# Nanobody design against a DUF2442 protein

The target is the DUF2442 domain-containing protein from Candidatus Accumulibacter.

Target sequence: MESVVRVVPKDGYLLELWFNTGDHRLFDARPYLQKGVFTRLQNVALFKQAYVALDTVCWPGDLDIAPETLFDRSTPLQTD

Starting nanobody, numbered sequentially like the target: QVQLVESGGGLVQAGGSLRLSCAASGSISSFNTMGWYRQAPGKQRELVAAILRSGETFYADSVKGRFTLSRDNAKNTVYLQMNSLKPEDTAVYYCNVGSGGDYWGQGTQVTVSS

In silico complex, binder last:
């Protein structure tokens, strides 16, 4: 199972993600920010407080996105 | 409040090149990130390339080394230079500005034949 080991929030509600598998991916969070309690993350200051916990991306206020969602809905990147 | 106009698509043989342009107009002072997505028939829209306000760029693994994103801030225009095109690159390409709202262009068709 893929687990998140590092997250860096970027402008435009993007998350740069690294997984335990060595995968480096970019996740566009915007579709998820229209749903229920996740609308709070439209606040950029809160969105930028993303951190890794429980093998996934979390935010203050008990918000998280499943690691399977982060992996399946992100775009693989290559640094070179 | 923001309008995006894509251009530069077309039909090209494999190995060929195209240059896409996306011109933004309207209230663009709030826009920090611009990028390109593409959607092939029967597939989900996927990120191709993005450029942040800082100038930092990201490329999908499938296009890195072949596509180059650049931005002309004076013209509020972003360019996607597509080289070494493959049939797999066939899609409608959409420009996006991701600040504060979902602003998308109407798309431009890119078709790569062998």
């Amino acid at each position: 199972m893929e687990s998140v080991v590092r997250v860096v929030p970027k402008d435009g509600y993007l998350l740069e993600l690294w997984f335990n598998t060595g995968d480096h991916r970019l996740f566009d969070a915007r579709p998820y920010l229209q749903k229920g309690v996740f609308t709070r993350l439209q606040n950029v200051a809160l969105f930028k407080q993303a951190y890794v916990a429980l093998d996934t991306v979390c935010w203050p206020g008990d918000l998280d996105i499943a690691p399977e969602t982060l992996f399946d809905r992100s775009t693989p990147l290559q640094t070179d | 409040q923001v309008q995006l106009v894509e251009s530069g698509g077309g039909l090209v043989q494999a190995g060929g090149s195209l240059r896409l342009s996306c011109a933004a107009s309207g209230s663009i002072s709030s826009f920090n990130t611009m990028g390109w997505y593409r959607q092939a028939p029967g597939k989900q829209r996927e990120l191709v390339a993005a450029i942040l306000r800082s100038g930092e760029t990201f490329y999908a693994d499938s296009v890195k080394g072949r596509f180059t994103l650049s931005r002309d801030n004076a013209k509020n225009t972003v360019y996607l230079q597509m080289n070494s095109l493959k049939p797999e690159d066939t899609a409608v390409y959409y420009c996006n500005v991701g600040s504060g709202g979902d602003y998308w262009g109407q798309g431009t068709q890119v078709t790569v034949s062998s």

All structures, and all gains and losses in binding, are computed estimates rather than measurements.

## Trial 1: E56->D, N96->L, G98->Q, D102->W

Binder E56, in CDR2, forms a salt bridge with target K10 near the like-charged E16. In CDR3, N96 hydrogen-bonds to target R30, D102 salt-bridges to it, and G98 grazes target G12 and R30. Consider these replacements: do they raise, lower, or preserve predicted binding?

Result: They lower it sharply, and no reliable pose emerges. Replacing both of these polar partners of R30 with hydrophobic groups may leave its charge poorly satisfied.

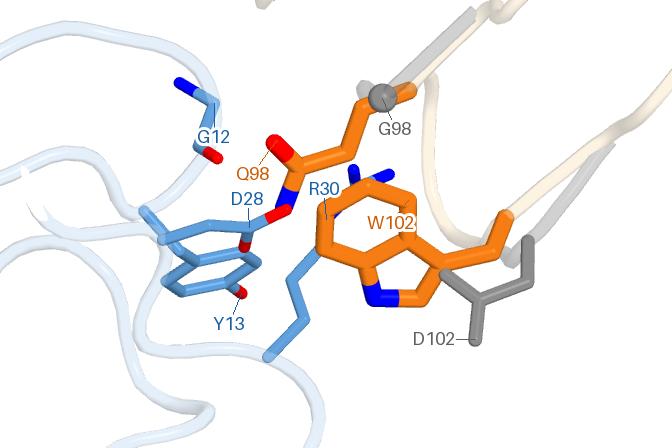
D102->W and G98->Q overlaid on the earlier pose near target D28 and R30, with old side chains gray, new ones orange and target residues blue. Throughout, dashed lines are the polar contacts of just the one model drawn; the text follows the consensus of the predictions, so the two can differ.

## Trial 2: T33->I, R53->S

Binder T33, in CDR1, brushes target D11, G12 and L14, while R53, in CDR2, hardly reaches D11. Is the effect on predicted affinity positive, negative, or null?

Result: Positive, and both replacements carry forward. I33 packs against target G12 and L14, and S53 hydrogen-bonds to D11. Isoleucine probably suits the nonpolar patch and a short hydroxyl the carboxylate, though their contributions cannot be separated.

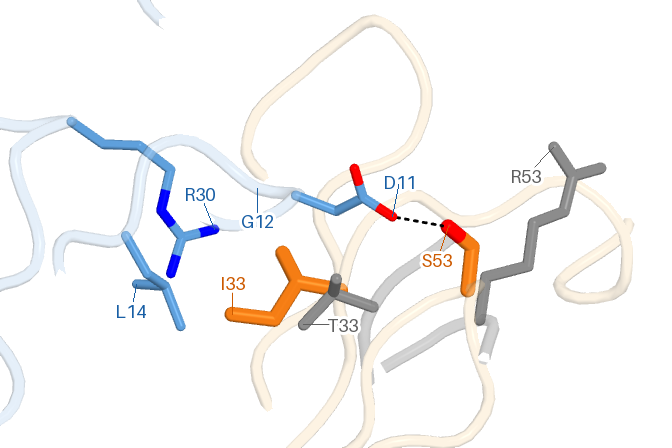
T33->I and R53->S beside target D11, G12 and L14.

## Trial 3: I33->Q, S53->Q, G98->W, D102->Q

Binder I33 rests on target G12 and L14, S53 bonds to D11, G98 skims R30, and D102 pairs with R30. Does this variant outperform the best design so far in predicted binding?

Result: No, it underperforms badly, with no dependable placement. Glutamine lacks isoleucine's nonpolar character and aspartate's charge, and tryptophan may crowd the space near target R30.

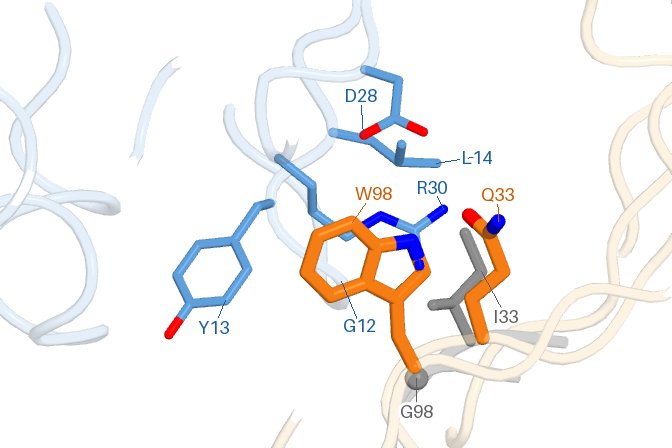
I33->Q and G98->W overlaid on the earlier pose near target G12, L14 and R30.

## Trial 4: T57->I, F58->L, G100->L, G101->S

Binder F58, in CDR2, lies against target K10, L26 and L77. Its neighbor T57 and CDR3's G100 and G101 make no lasting contact. What is the verdict: tighter, looser, or the same predicted binding?

Result: Looser, so none is kept. L58 loses target L77, while L100 gains Y13 and Q42; I57 and S101 stay off the target. The lost ring may outweigh the added packing.

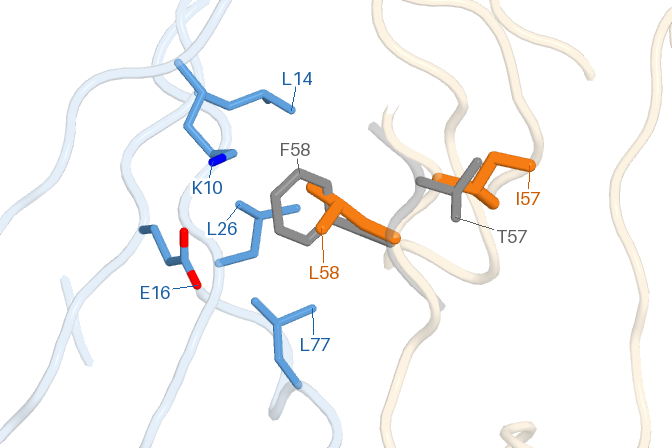
F58->L and T57->I with target K10, L26 and L77.

## Trial 5: I33->W, E56->L, F58->N, N96->R

Binder I33 meets target G12 and L14, E56 pairs with K10, F58 covers K10, L26 and L77, and N96 bonds to R30. Can this variant out-bind the best design so far in the model?

Result: No, it falls short and docks differently. W33 now meets target D64, I65 and A66, L56 meets P31 and Y32, and N58 hydrogen-bonds to D72. Changing four anchors, with a positive charge facing target R30, plausibly disfavors the original site.

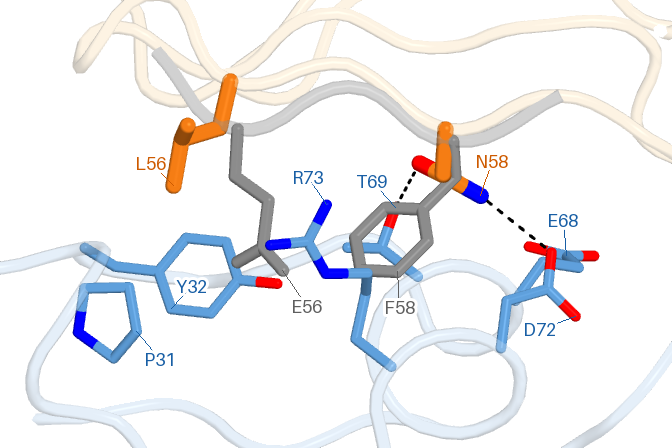
F58->N and E56->L near target P31, Y32 and D72, with the old binder overlaid on the new pose.

## Trial 6: S54->K, E56->G, Y59->P, N96->E

In CDR2, S54 has no stable contact, E56 pairs with target K10, and Y59 grazes L77. Binder N96 bonds to target R30. Do these replacements raise, lower, or preserve predicted binding?

Result: They lower it greatly, leaving the pose uncertain. Glycine cannot form the salt bridge, and proline may distort the binder's strand.

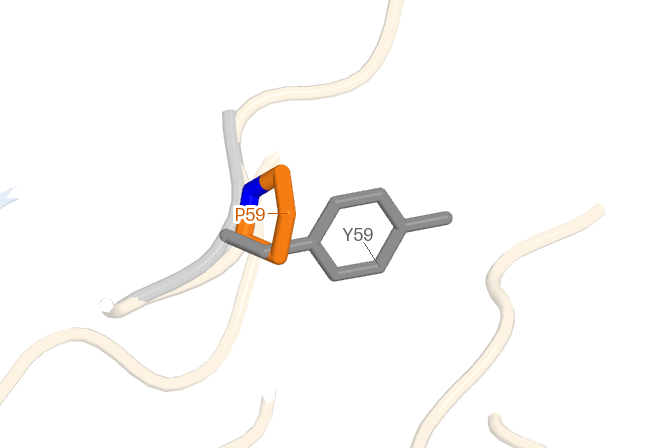
Y59->P overlaid on the earlier pose, with no target residue near enough to draw.

## Trial 7: I33->T, F58->L

Binder I33 sits on target G12 and L14, and F58 on K10, L26 and L77. Is the effect on predicted affinity positive, negative, or null?

Result: Strongly negative, without a credible pose. Each new residue appears in an earlier docked design, so shrinking both hydrophobic contacts together may be what costs so much.

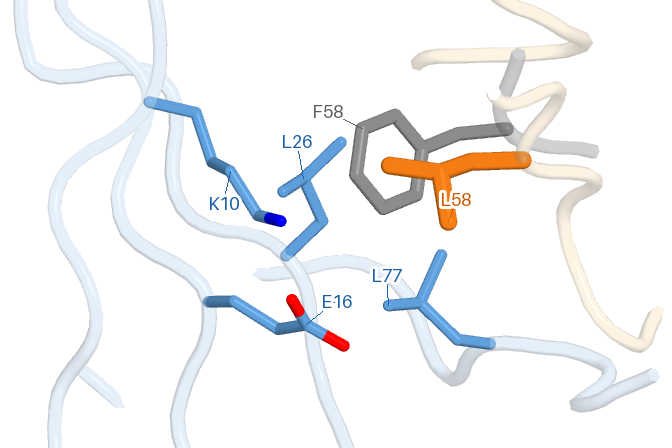
F58->L among target K10, E16, L26 and L77.

## Trial 8: N32->D, S54->D, T57->I, G100->L

Binder N32, in CDR1, lightly touches target D11 and G12. Binder S54, T57 and G100 have no persistent contacts. Does this variant outperform the best design so far in predicted binding?

Result: Yes, it outperforms, and all four carry forward. L100 packs against target Y13, L33 and Q42, while D32, D54 and I57 make no steady contact. Binder F31 also settles onto target D11 and G12, forming a backbone hydrogen bond with G12.

This added packing likely helps, though no replacement is isolated. Trial 4 also has I57 and L100, which suggests that they cannot offset its other changes.

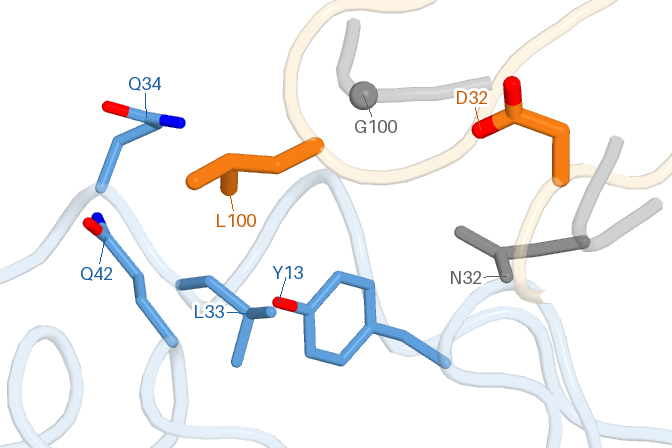
G100->L and N32->D with target Y13, L33 and Q42, the old binder overlaid on the new pose.

## Trial 9: I33->W, L52->S

Binder I33 now packs against target D11, G12 and L14, and L52, in CDR2, against K10 and D11. What is the verdict: tighter, looser, or the same predicted binding?

Result: Looser. W33 hydrogen-bonds to the target's G12 backbone and reaches L14 and R30, but S52 loses contact. Binder F31 leaves target D11 and G12, and binder D32 approaches the like-charged D11. The large ring may shift CDR1 unfavorably.

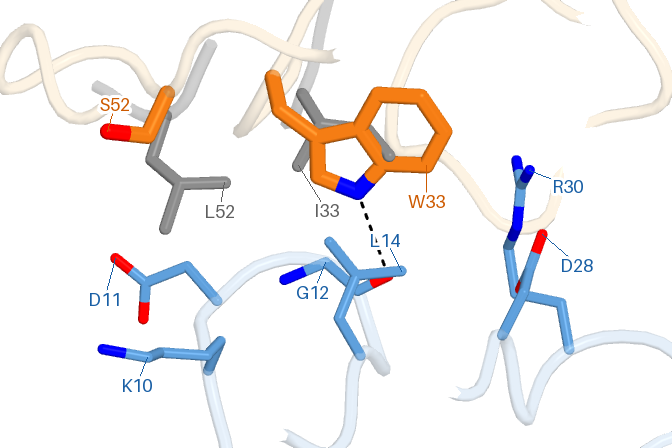
I33->W and L52->S near target K10, D11, G12 and L14.

## Trial 10: L52->M, F58->W

Binder L52 leans on target K10 and D11, and F58 on K10, E16, L26 and L77. Can this variant out-bind the best design so far in the model?

Result: No, it falls far short, and no trustworthy pose is found. Both replacements remain hydrophobic, so shape probably matters around target K10.

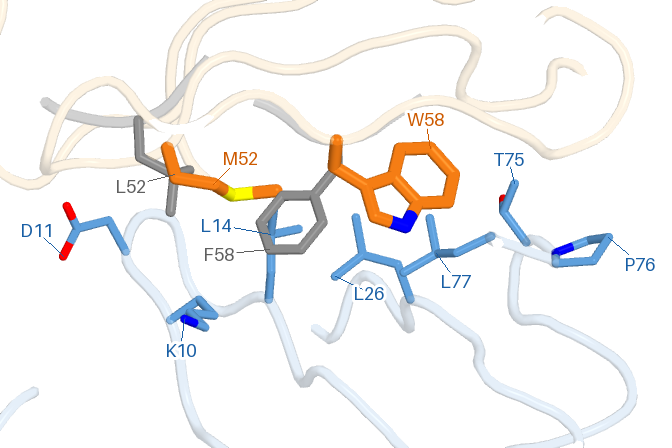
F58->W and L52->M overlaid on the earlier pose near target K10, L26 and L77.

## Trial 11: F31->Y, I33->M, F58->P, Y59->R

Binder F31 contacts target D11, G12, Y13 and V44, and I33 contacts D11, G12 and L14. Binder F58 spans target K10, E16, L26 and L77, while Y59 brushes P76 and L77. Do these replacements raise, lower, or preserve predicted binding?

Result: They lower it steeply. Y31 disengages, M33 keeps only target L14, and P58 only L26. Binder D102 also loses its salt bridge to target R30. A new backbone hydrogen bond from R59 to target Q78 apparently cannot compensate.

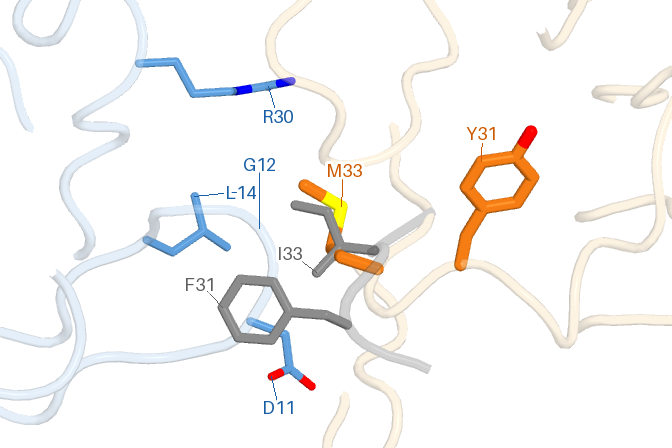
F31->Y and I33->M near target D11, G12 and L14, with the old binder overlaid on the new pose.

## Trial 12: F58->A, G98->D

Binder F58 covers target K10, E16, L26 and L77, and G98 just reaches G12 and R30. Is the effect on predicted affinity positive, negative, or null?

Result: Strongly negative, with the docking unresolved. Alanine removes the ring, and aspartate, although opposite in charge to target R30, may not fit where glycine does.

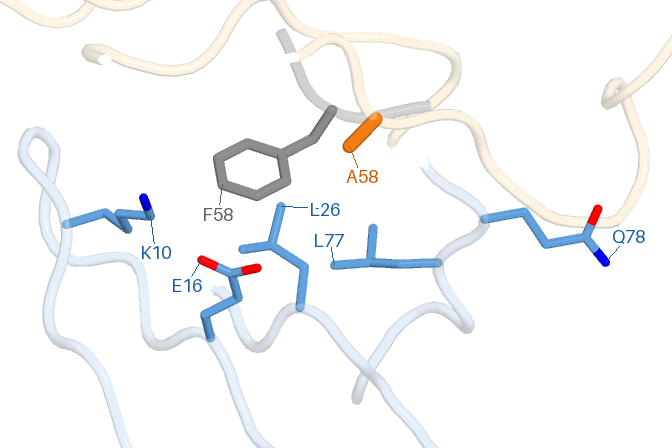
F58->A with target K10, E16, L26 and L77.

## Trial 13: S30->K, S53->R, F58->I, L100->G

Binder S30, in CDR1, grazes target D11, and S53 hydrogen-bonds to it. Binder F58 occupies the patch around target L26, and L100 meets Y13, L33 and Q42. Does this variant outperform the best design so far in predicted binding?

Result: No, it underperforms by a wide margin and lacks a reliable pose. Any attraction of the new positive charges to target D11 seems insufficient when the hydroxyl, ring and leucine all go.

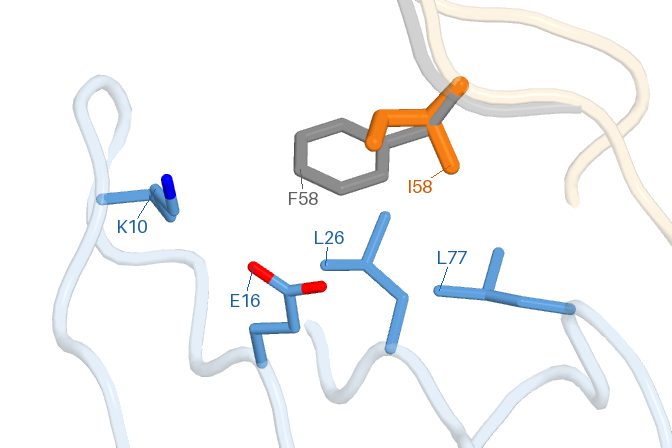
F58->I overlaid on the earlier pose near target K10, L26 and L77.

## Trial 14: N96->F, D102->H

Binder N96 hydrogen-bonds to target R30, and D102 forms a salt bridge with it. What is the verdict: tighter, looser, or the same predicted binding?

Result: Much looser, with no convincing placement. Both replacements face the same arginine, which suggests that it favors compact, oxygen-bearing partners over rings.

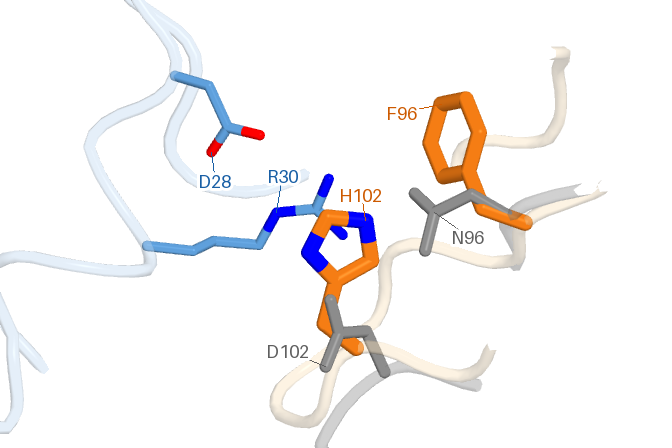
D102->H and N96->F overlaid on the earlier pose beside target D28 and R30.

## Trial 15: Y59->W, L100->V

Binder Y59 skims target P76 and L77, and L100 packs against Y13, L33 and Q42. Can this variant out-bind the best design so far in the model?

Result: No, it falls short. W59 gains packing and a backbone hydrogen bond with target Q78, but V100 only grazes Y13, and binder F31 loses target D11 and G12. Valine is probably too short to reach leucine's patch.

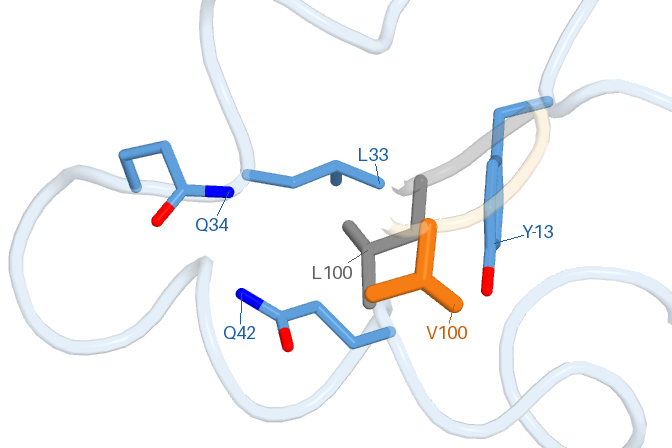
L100->V near target Y13, L33 and Q42.

## Trial 16: F31->I, F58->I, Y59->F, G98->D

Binder F31 rests on target D11, G12, Y13 and V44, and F58 on K10, E16, L26 and L77. Binder Y59 brushes target P76 and L77, and G98 brushes G12 and R30. Do these replacements raise, lower, or preserve predicted binding?

Result: They lower it heavily, and the pose is indeterminate. Branched isoleucines may be poor substitutes for two broad, flat rings, though D98 could also contribute.

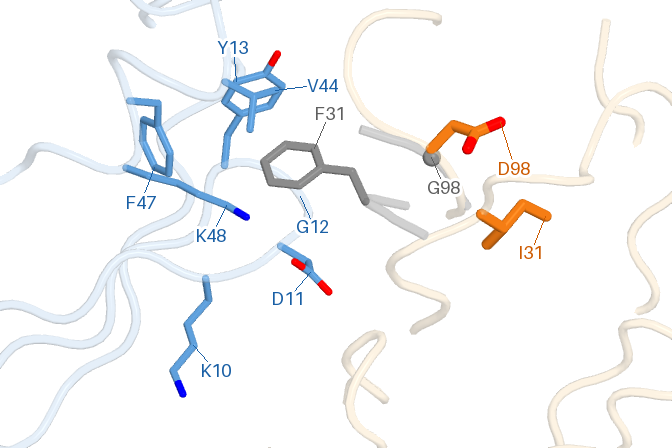
F31->I and G98->D overlaid on the earlier pose near target G12, Y13 and V44.

## Trial 17: S30->Y, Y59->H

Binder S30 has only slight contact with target D11, as does Y59 with P76 and L77. Is the effect on predicted affinity positive, negative, or null?

Result: Negative. Y30 and H59 remain marginal, which explains little. Binder F31 again loses target D11 and G12, so the cost may be indirect.

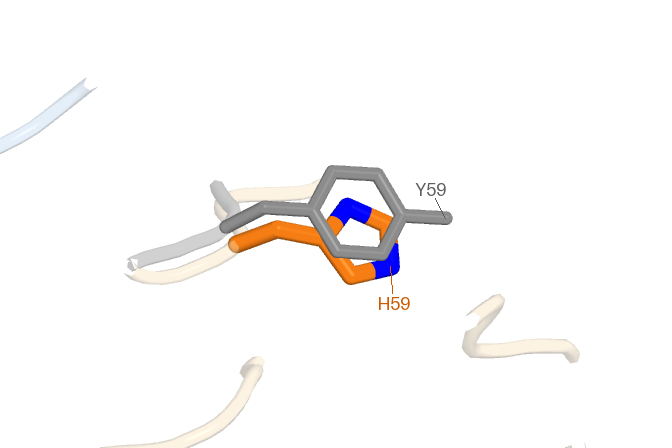
Y59->H, with no target residue near enough to draw.

## The best design

Trial 8 gives the best design overall, predicted to bind far better than the start, with a confidently modelled interface. It carries N32->D, T33->I, R53->S, S54->D, T57->I and G100->L.

Final sequence: QVQLVESGGGLVQAGGSLRLSCAASGSISSFDIMGWYRQAPGKQRELVAAILSDGEIFYADSVKGRFTLSRDNAKNTVYLQMNSLKPEDTAVYYCNVGSLGDYWGQGTQVTVSS

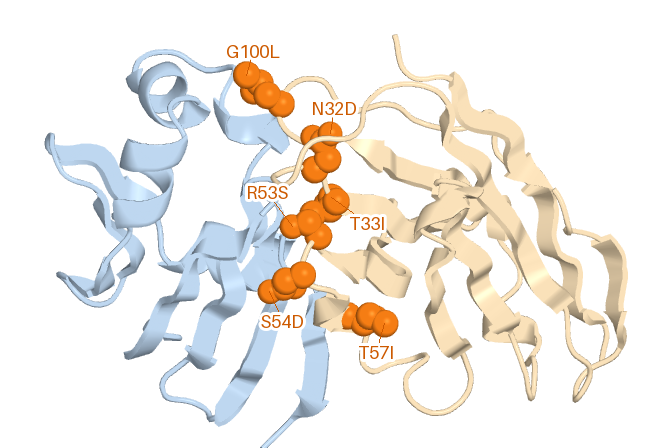
The final complex, with the target pale blue, the binder pale orange and side chains that differ from the start as orange spheres.

## What this target wants

The predictions favor a phenylalanine at binder position 58, over target K10, L26 and L77, flanked by binder L52 and the salt-bridging E56. Target R30 favors polar partners: binder N96, D102 and framework Y37. Framework L47 and D61 extend the interface along target T75 to Q78.

Around target D11 to L14, the predictions favor binder F31, a medium-sized hydrophobe in I33, and a short hydrogen-bond donor in S53. At binder position 100, they favor leucine, long enough to reach target Y13, L33 and Q42.

Replacements always come in groups, so individual preferences remain inferences. The predictions argue against resizing binder F58, adding a side chain at G98, stripping target R30 of its polar partners, or pulling binder F31 away from target G12.